Designing a minibinder against RelE

How does a small protein grip a surface crowded with charge? The target is the bacterial addiction module toxin RelE, and the site is a helical face where glutamates, arginines and lysines surround a few hydrophobic and aromatic side chains, next to a strand. A binder must accommodate both kinds of chemistry at close quarters.

The target sequence is MINSPCYNWHSVDERPVRWMGSSLDDLKEFPREVMQSMGHALDDAQRGGKSHHAKPLVGFGGAGVLEVVENHDGDTYRAVYTVKFEEAIYVLHAFQKKSRSGIKTSQGDLQKIERRLREARELHEEWRKHQDERG

The starting binder, 77 residues long, is SILAFARRAMRRARDGDEADDASSLGDMIYQLMRPFGLSGDEADREEFRRALLRFLRRRARRSPLAARLAEELERER

Predicted complex (target, then binder):
């Protein structure tokens, strides 16, 4: 089950999820079993944990970006999200990889992840400034 | 009001020539609004105004729309 916003009730130290661009809509198109598995991984991340099924995304140089990979009916689904920002878990991209392609992450998917990570950093910096002004 | 300005800016960005799904100007304006809790509190609105102006100025180098929006926002003061 994809998490609803957790701002009305949560366990200790739970970070909300923020969905960049169309990432939530894209994930909603996945098979229910895939959505539930990815929801569990995001729940773990929100509590400061790390799902055993999540791994650092190759090529993002220790940026605190994880991916979860789920196989379903011969297709591969991926969700990519941040874990190093203290204010939120930013979901950068959710996408399907057809088995026929053989390519794990296309250039288009990589470019989208890179752009949304930069955008998440911009949001983080504005959040940090807001915290400083509120003291 | 800054809320009305932001809504207009998001519409203009949506109607623009090249909306990039990952880098959509409108999406970022929306995302930027959320942490400020835009109630009737004038301090929160002013903080959002400053954050929005900083963001638009950063994007102005590669977005003519962002440049125009930054100028418009500055003139409203």

All structures and binding outcomes here come from computation, and none is measured. The binder meets RelE with its second and third helices. Each design makes one or two swaps in the parent, meaning the best binder so far, and is compared with it.

1. Is R34D with D44I a gain or a loss for binding? Seemingly a loss, as modelled. On helix 2, R34D removes a positive charge near RelE's R18. On helix 3, however, D44I gives up a salt bridge to RelE's R134 and only grazes its H130. The broken bridge may outweigh the relief, though the swaps are not tested apart. The parent stays.

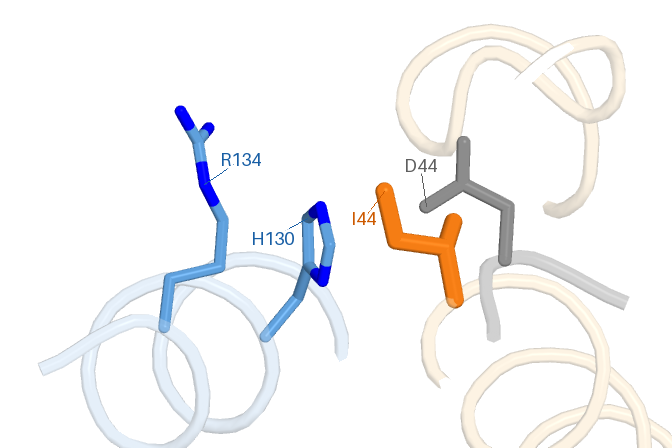
D44I with target H130 and R134, showing the old side chain in gray, the new one in orange and target residues in blue. In every panel, a dashed line is a polar contact in that particular model; the text follows the consensus of the predictions, so the two can differ.

2. Is the P35I and R45V design predicted to bind worse than the parent? No, better. The helix 2 proline scarcely reaches RelE, whereas isoleucine nestles against the target's L123 and W127 and generally suits a helix better. Position 45, on helix 3, has no lasting contact either way. Binder R59 loses its salt bridge to RelE's E122. The new hydrophobic contact plausibly helps, but credit belongs to the pair, and both swaps carry forward.

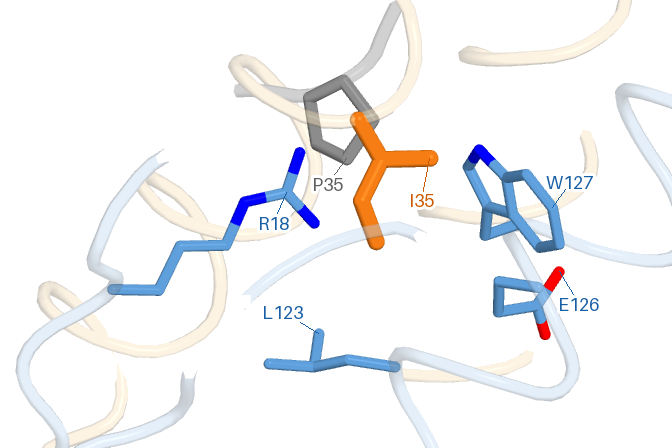
P35I with target R18, L123, E126 and W127.

3. Is F36N expected to increase affinity? No; a large decrease is expected. The helix 2 phenylalanine rests against RelE's H130, and with asparagine the binder cannot be placed reliably. A small polar amide is probably a poor substitute for that broad, nonpolar ring. The parent keeps F36.

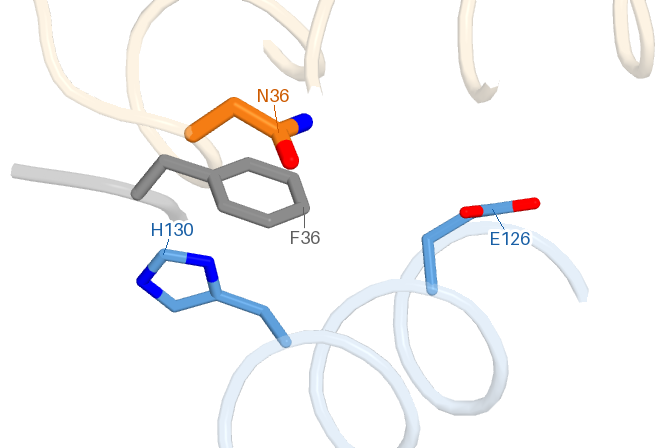
F36N with target E126 and H130.

4. Can I order A51H without worrying about losing binding? No, predicted binding drops sharply. The helix 3 alanine lies against RelE's E126. Histidine adds hydrogen bonds to the target's E126 and E133 and touches its K129 and H130, so the contacts do not explain the loss. Perhaps a larger side chain fits here only with strain. The swap is dropped.

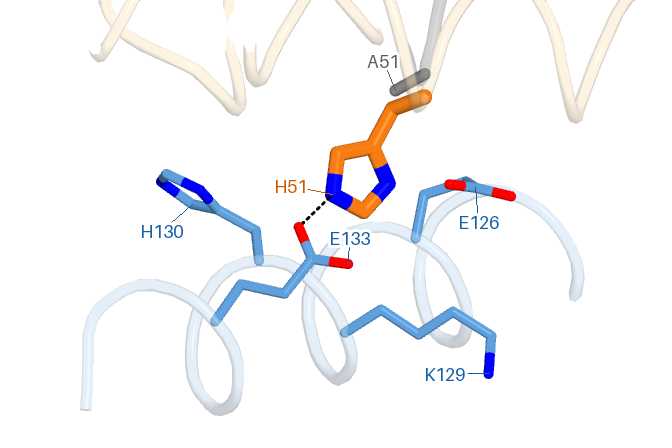
A51H with target E126, K129, H130 and E133.

5. Would you call M28F with F36H a gain or a loss? A large predicted loss. In the parent's helix 2, M28 lies against RelE's E119 and L123, and F36 against its H130. The new design has no dependable binding arrangement. A rigid ring may fit badly where flexible methionine sits, or histidine may be too polar at 36. Neither swap is kept.

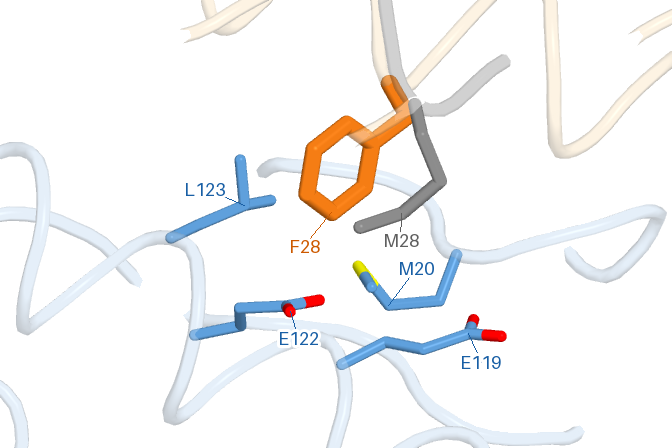
M28F with target M20, E119, E122 and L123.

6. Does I35L with R50T bind worse than the parent in the prediction? Yes, it is worse. Leucine preserves isoleucine's contacts with RelE's L123 and W127, but threonine on helix 3 forfeits the arginine's salt bridge to the target's E133. That lost charge pair is the likelier cause, although the change of shape at 35 may also count. The parent stands.

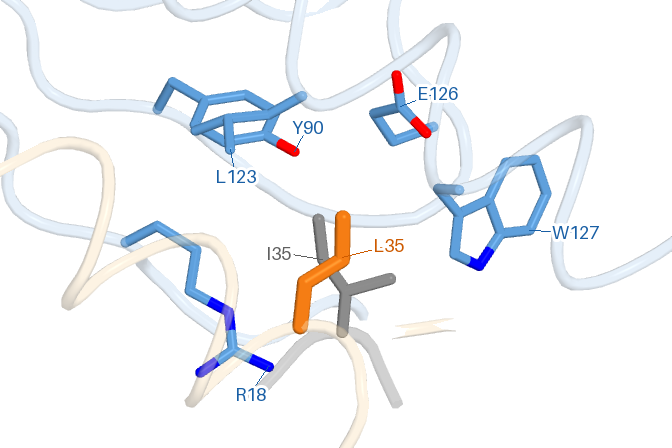
I35L with target R18, Y90, L123, E126 and W127.

7. Is G16P with E18D expected to raise affinity? Yes, an increase is expected. Both positions sit in a binder loop, with no sustained target contact before or after. Elsewhere, binder I35 picks up RelE's H130. Proline might stiffen the loop, but the contacts give little explanation and neither swap is isolated. Both join the parent.

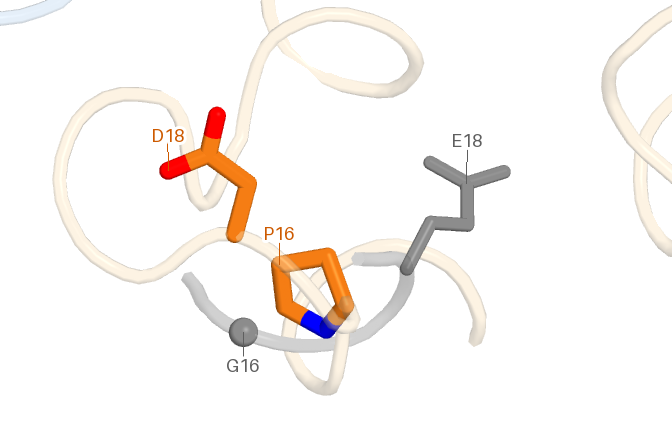
G16P and E18D, with no target residue close enough to draw.

8. Can I order D20Y with M28R and count on keeping binding? No, modelled binding falls steeply, and no trustworthy complex emerges. On helix 2, the parent's D20 only brushes RelE, while M28 fits against the target's E119, E122 and L123. Arginine might seem suited to those glutamates, but it would also bring charge toward the leucine. The bulky tyrosine could share the blame, and both swaps are discarded.

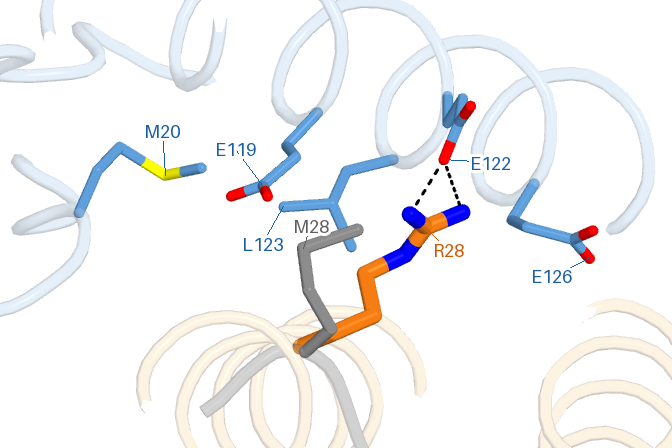
M28R with target M20, E119, E122, L123 and E126.

9. Is E47H a gain or a loss, in your view? Seemingly a gain, by the prediction. The helix 3 glutamate hydrogen-bonds to RelE's H130 but sits near the like charge of its E133. Histidine instead hydrogen-bonds to the target's E133 and to both the backbone and side chain of E126, while leaning on K129 and H130. Turning repulsion into hydrogen bonding probably explains the benefit. Binder I35 also trades RelE's W127 for its R18. This design becomes the parent.

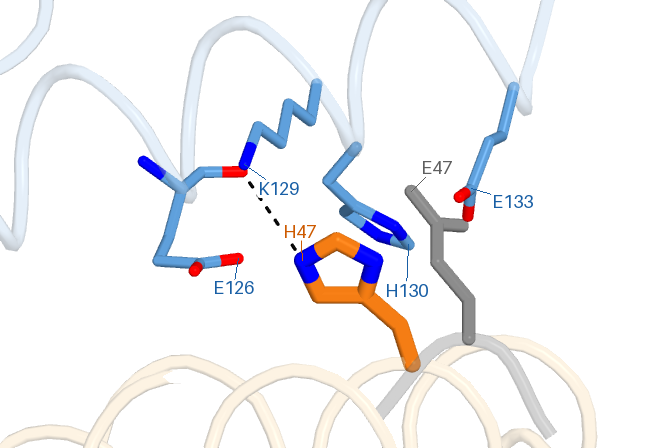
E47H with target E126, K129, H130 and E133.

10. Is S24F with H47E a weaker predicted binder than the parent? Yes, much weaker. On helix 2, phenylalanine replaces serine's hydrogen bond to RelE's E119 with contact against the target's G21, R115, R116 and E119. Glutamate at 47 restores the repulsion with E133. The binder shifts position, and its Q31 loses a hydrogen bond to the backbone of RelE's W19. Both swaps may hurt, and neither is kept.

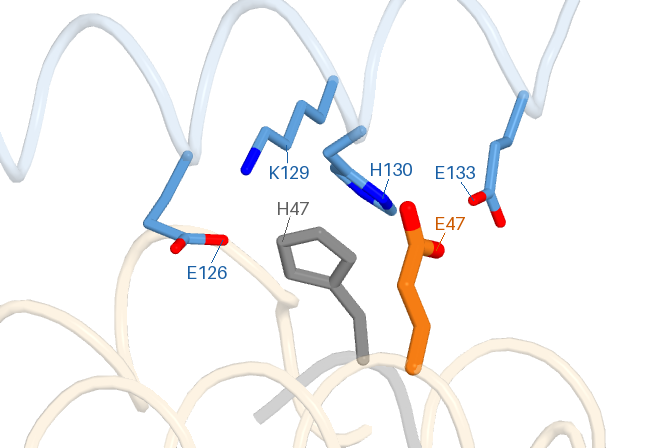
H47E with target E126, K129, H130 and E133.

11. Is D17E expected to increase affinity? No; essentially no change is expected. This loop position makes no persistent contact with RelE as either acid, so lengthening the side chain while keeping its charge presumably matters little. The parent retains D17.

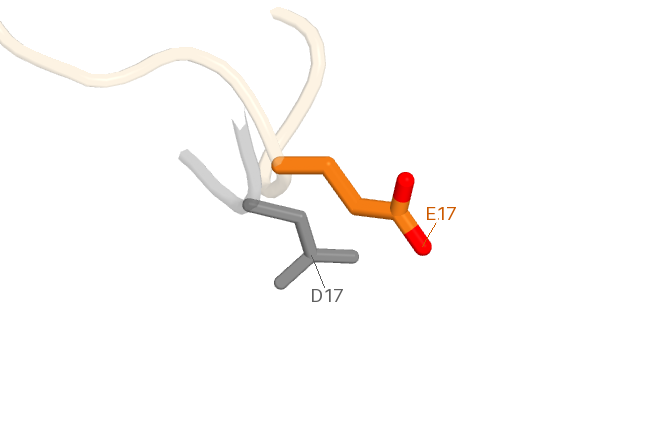
D17E, with no target residue close enough to draw.

12. Can I order H47E with A51L without risking binding? No, a large drop is predicted. Glutamate finds a salt bridge to RelE's R134, but gives up histidine's hydrogen bonds and again faces the target's E133. Leucine touches RelE's E126, just as alanine does. Crowding at 51 would agree with design 4, though the swap at 47 prevents a clean reading. The parent is unchanged.

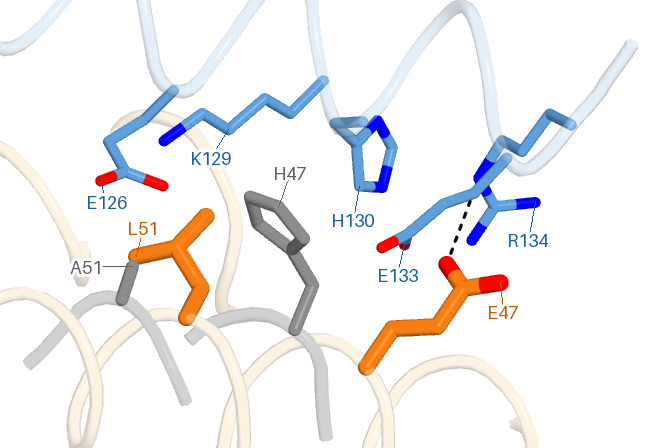
H47E and A51L with target E126, K129, H130, E133 and R134.

13. Does I35V come out as a gain or a loss? A loss, as computed. The shorter valine keeps RelE's L123 but touches its W127 in place of R18. Meanwhile binder F36 loses W127, and binder H47 loses its hydrogen bond to the target's E126 backbone. Isoleucine's particular shape may help seat these other residues, and it stays.

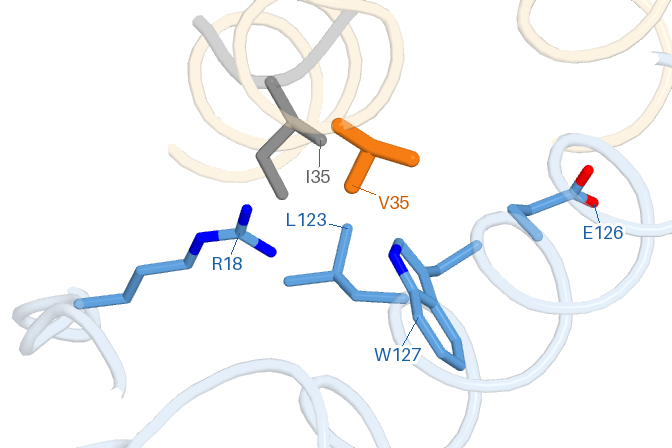
I35V with target R18, L123, E126 and W127.

14. Is L32Y modelled to bind worse than the parent? Yes, worse. The helix 2 leucine sits against RelE's L123. Tyrosine keeps that contact and reaches the target's E126, but binder M28 loses touch with RelE's E122. A larger, more polar side chain may disturb a snug leucine pairing. L32 remains.

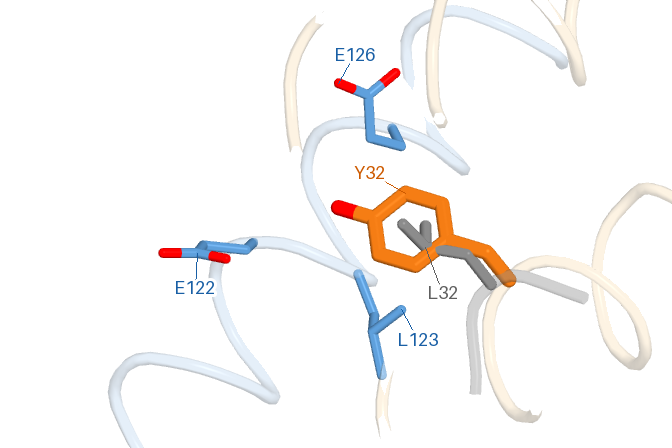
L32Y with target E122, L123 and E126.

15. Is D20G expected to strengthen binding? No; it is expected to stay about level. Aspartate and glycine alike only skim RelE's R115, which suggests that this helix 2 position contributes little to the interface. The parent keeps D20.

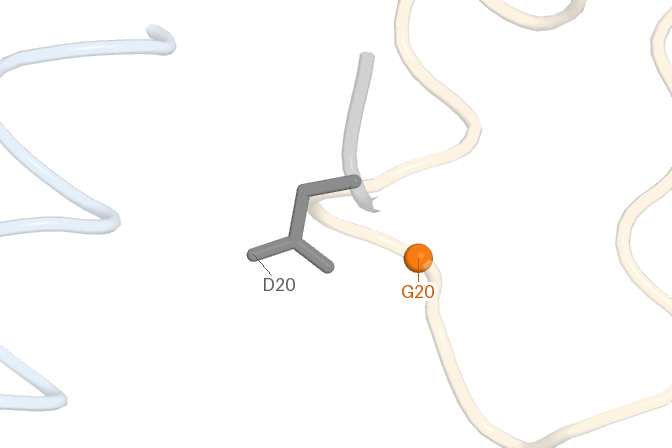
D20G, with the old binder laid onto the new pose and no target residue close enough to draw.

16. Can I order L32R with no worry about binding? No, predicted binding drops. Arginine still touches RelE's L123 and adds salt bridges to its E122 and E126. Yet binder R54 loses its bridge to E126 as R58 gains one, S24 loses its hydrogen bond to RelE's E119, and M28 leaves the target's E122. As with tyrosine, extra size and polarity seem to unsettle existing contacts. The swap is set aside.

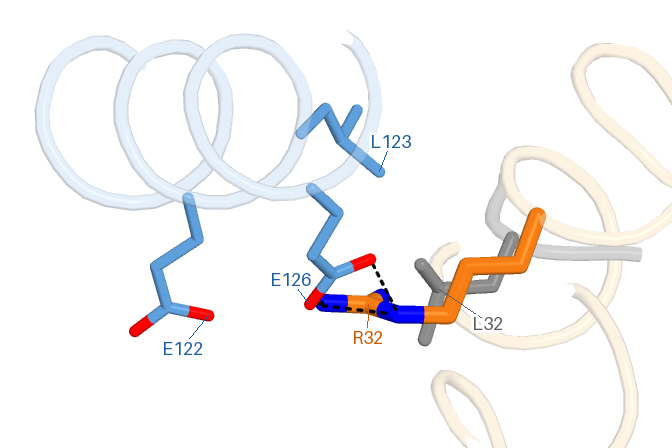
L32R with target E122, L123 and E126.

17. Is D18E with H47E a gain or a loss for binding? Seemingly a loss in the prediction. Binder loop position 18 stays clear of RelE. Glutamate at 47 hydrogen-bonds to the target's H130 but again crowds the negative charge of E133, and binder F36 loses RelE's E126 and W127. Given design 9, losing the histidine is the probable cause. The parent holds.

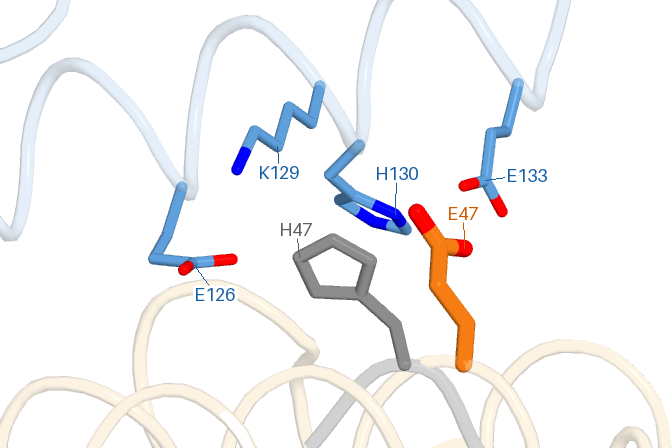
H47E with target E126, K129, H130 and E133.

18. Is F36L with A51R predicted to bind worse than the parent? Yes, far worse. The parent's F36 spans RelE's E126, W127 and H130, and its A51 tucks against E126. After the swaps, no convincing placement is found. Losing the ring and enlarging position 51 each echo earlier losses, but their shares cannot be separated. Neither is adopted.

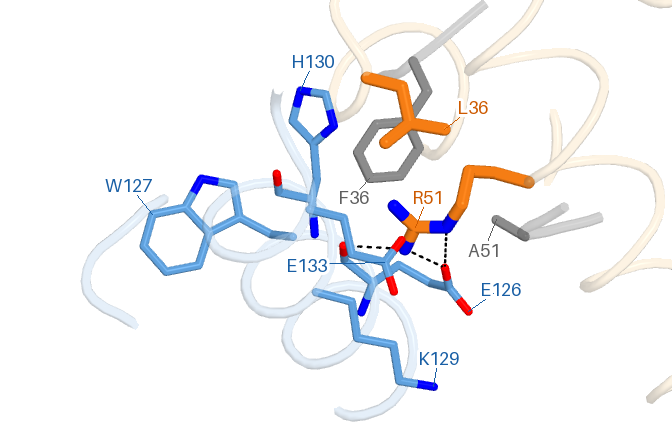
A51R and F36L with target E126, W127, K129, H130 and E133.

The best binder is design 9, which carries G16P, E18D, P35I, R45V and E47H. It is predicted to bind far better than the start, with a confidently modelled interface.

Its sequence is SILAFARRAMRRARDPDDADDASSLGDMIYQLMRIFGLSGDEADVEHFRRALLRFLRRRARRSPLAARLAEELERER

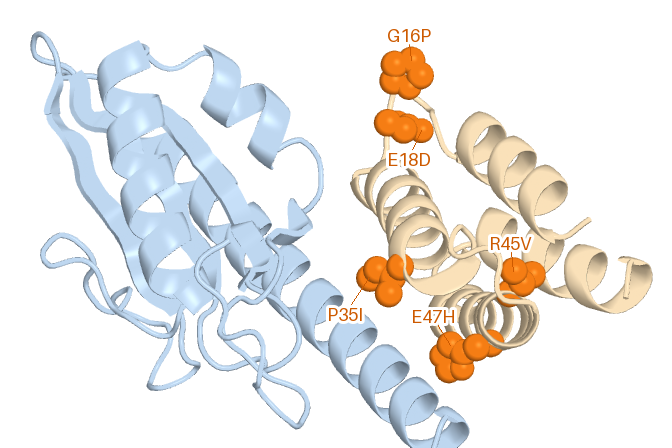
The whole final complex, with the target pale blue, the binder pale orange and the side chains that differ from the start as orange spheres.

So what does RelE want from a binder? On helix 2, the predictions favor a hydrophobic strip: M28, L32 and I35 around the target's L123, and the ring of F36 against its E126, W127 and H130. Beside that strip, binder S24 hydrogen-bonds to RelE's E119, and Q31 to the backbone of its W19. On helix 3, they favor histidine at 47 to bond with the target's E126 and E133, and a small alanine at 51. Binder R50, R54, R58 and R59 pair with RelE's glutamates, though none is tested alone.

The predictions argue against an acid at 47, bulk at 51, tyrosine or arginine at 32, shortening I35 and giving up F36. Replacing M28 also fares badly, but only in paired swaps. On this surface, added contacts can come with weaker predicted binding, so a side chain's fit seems to matter more than how much it touches.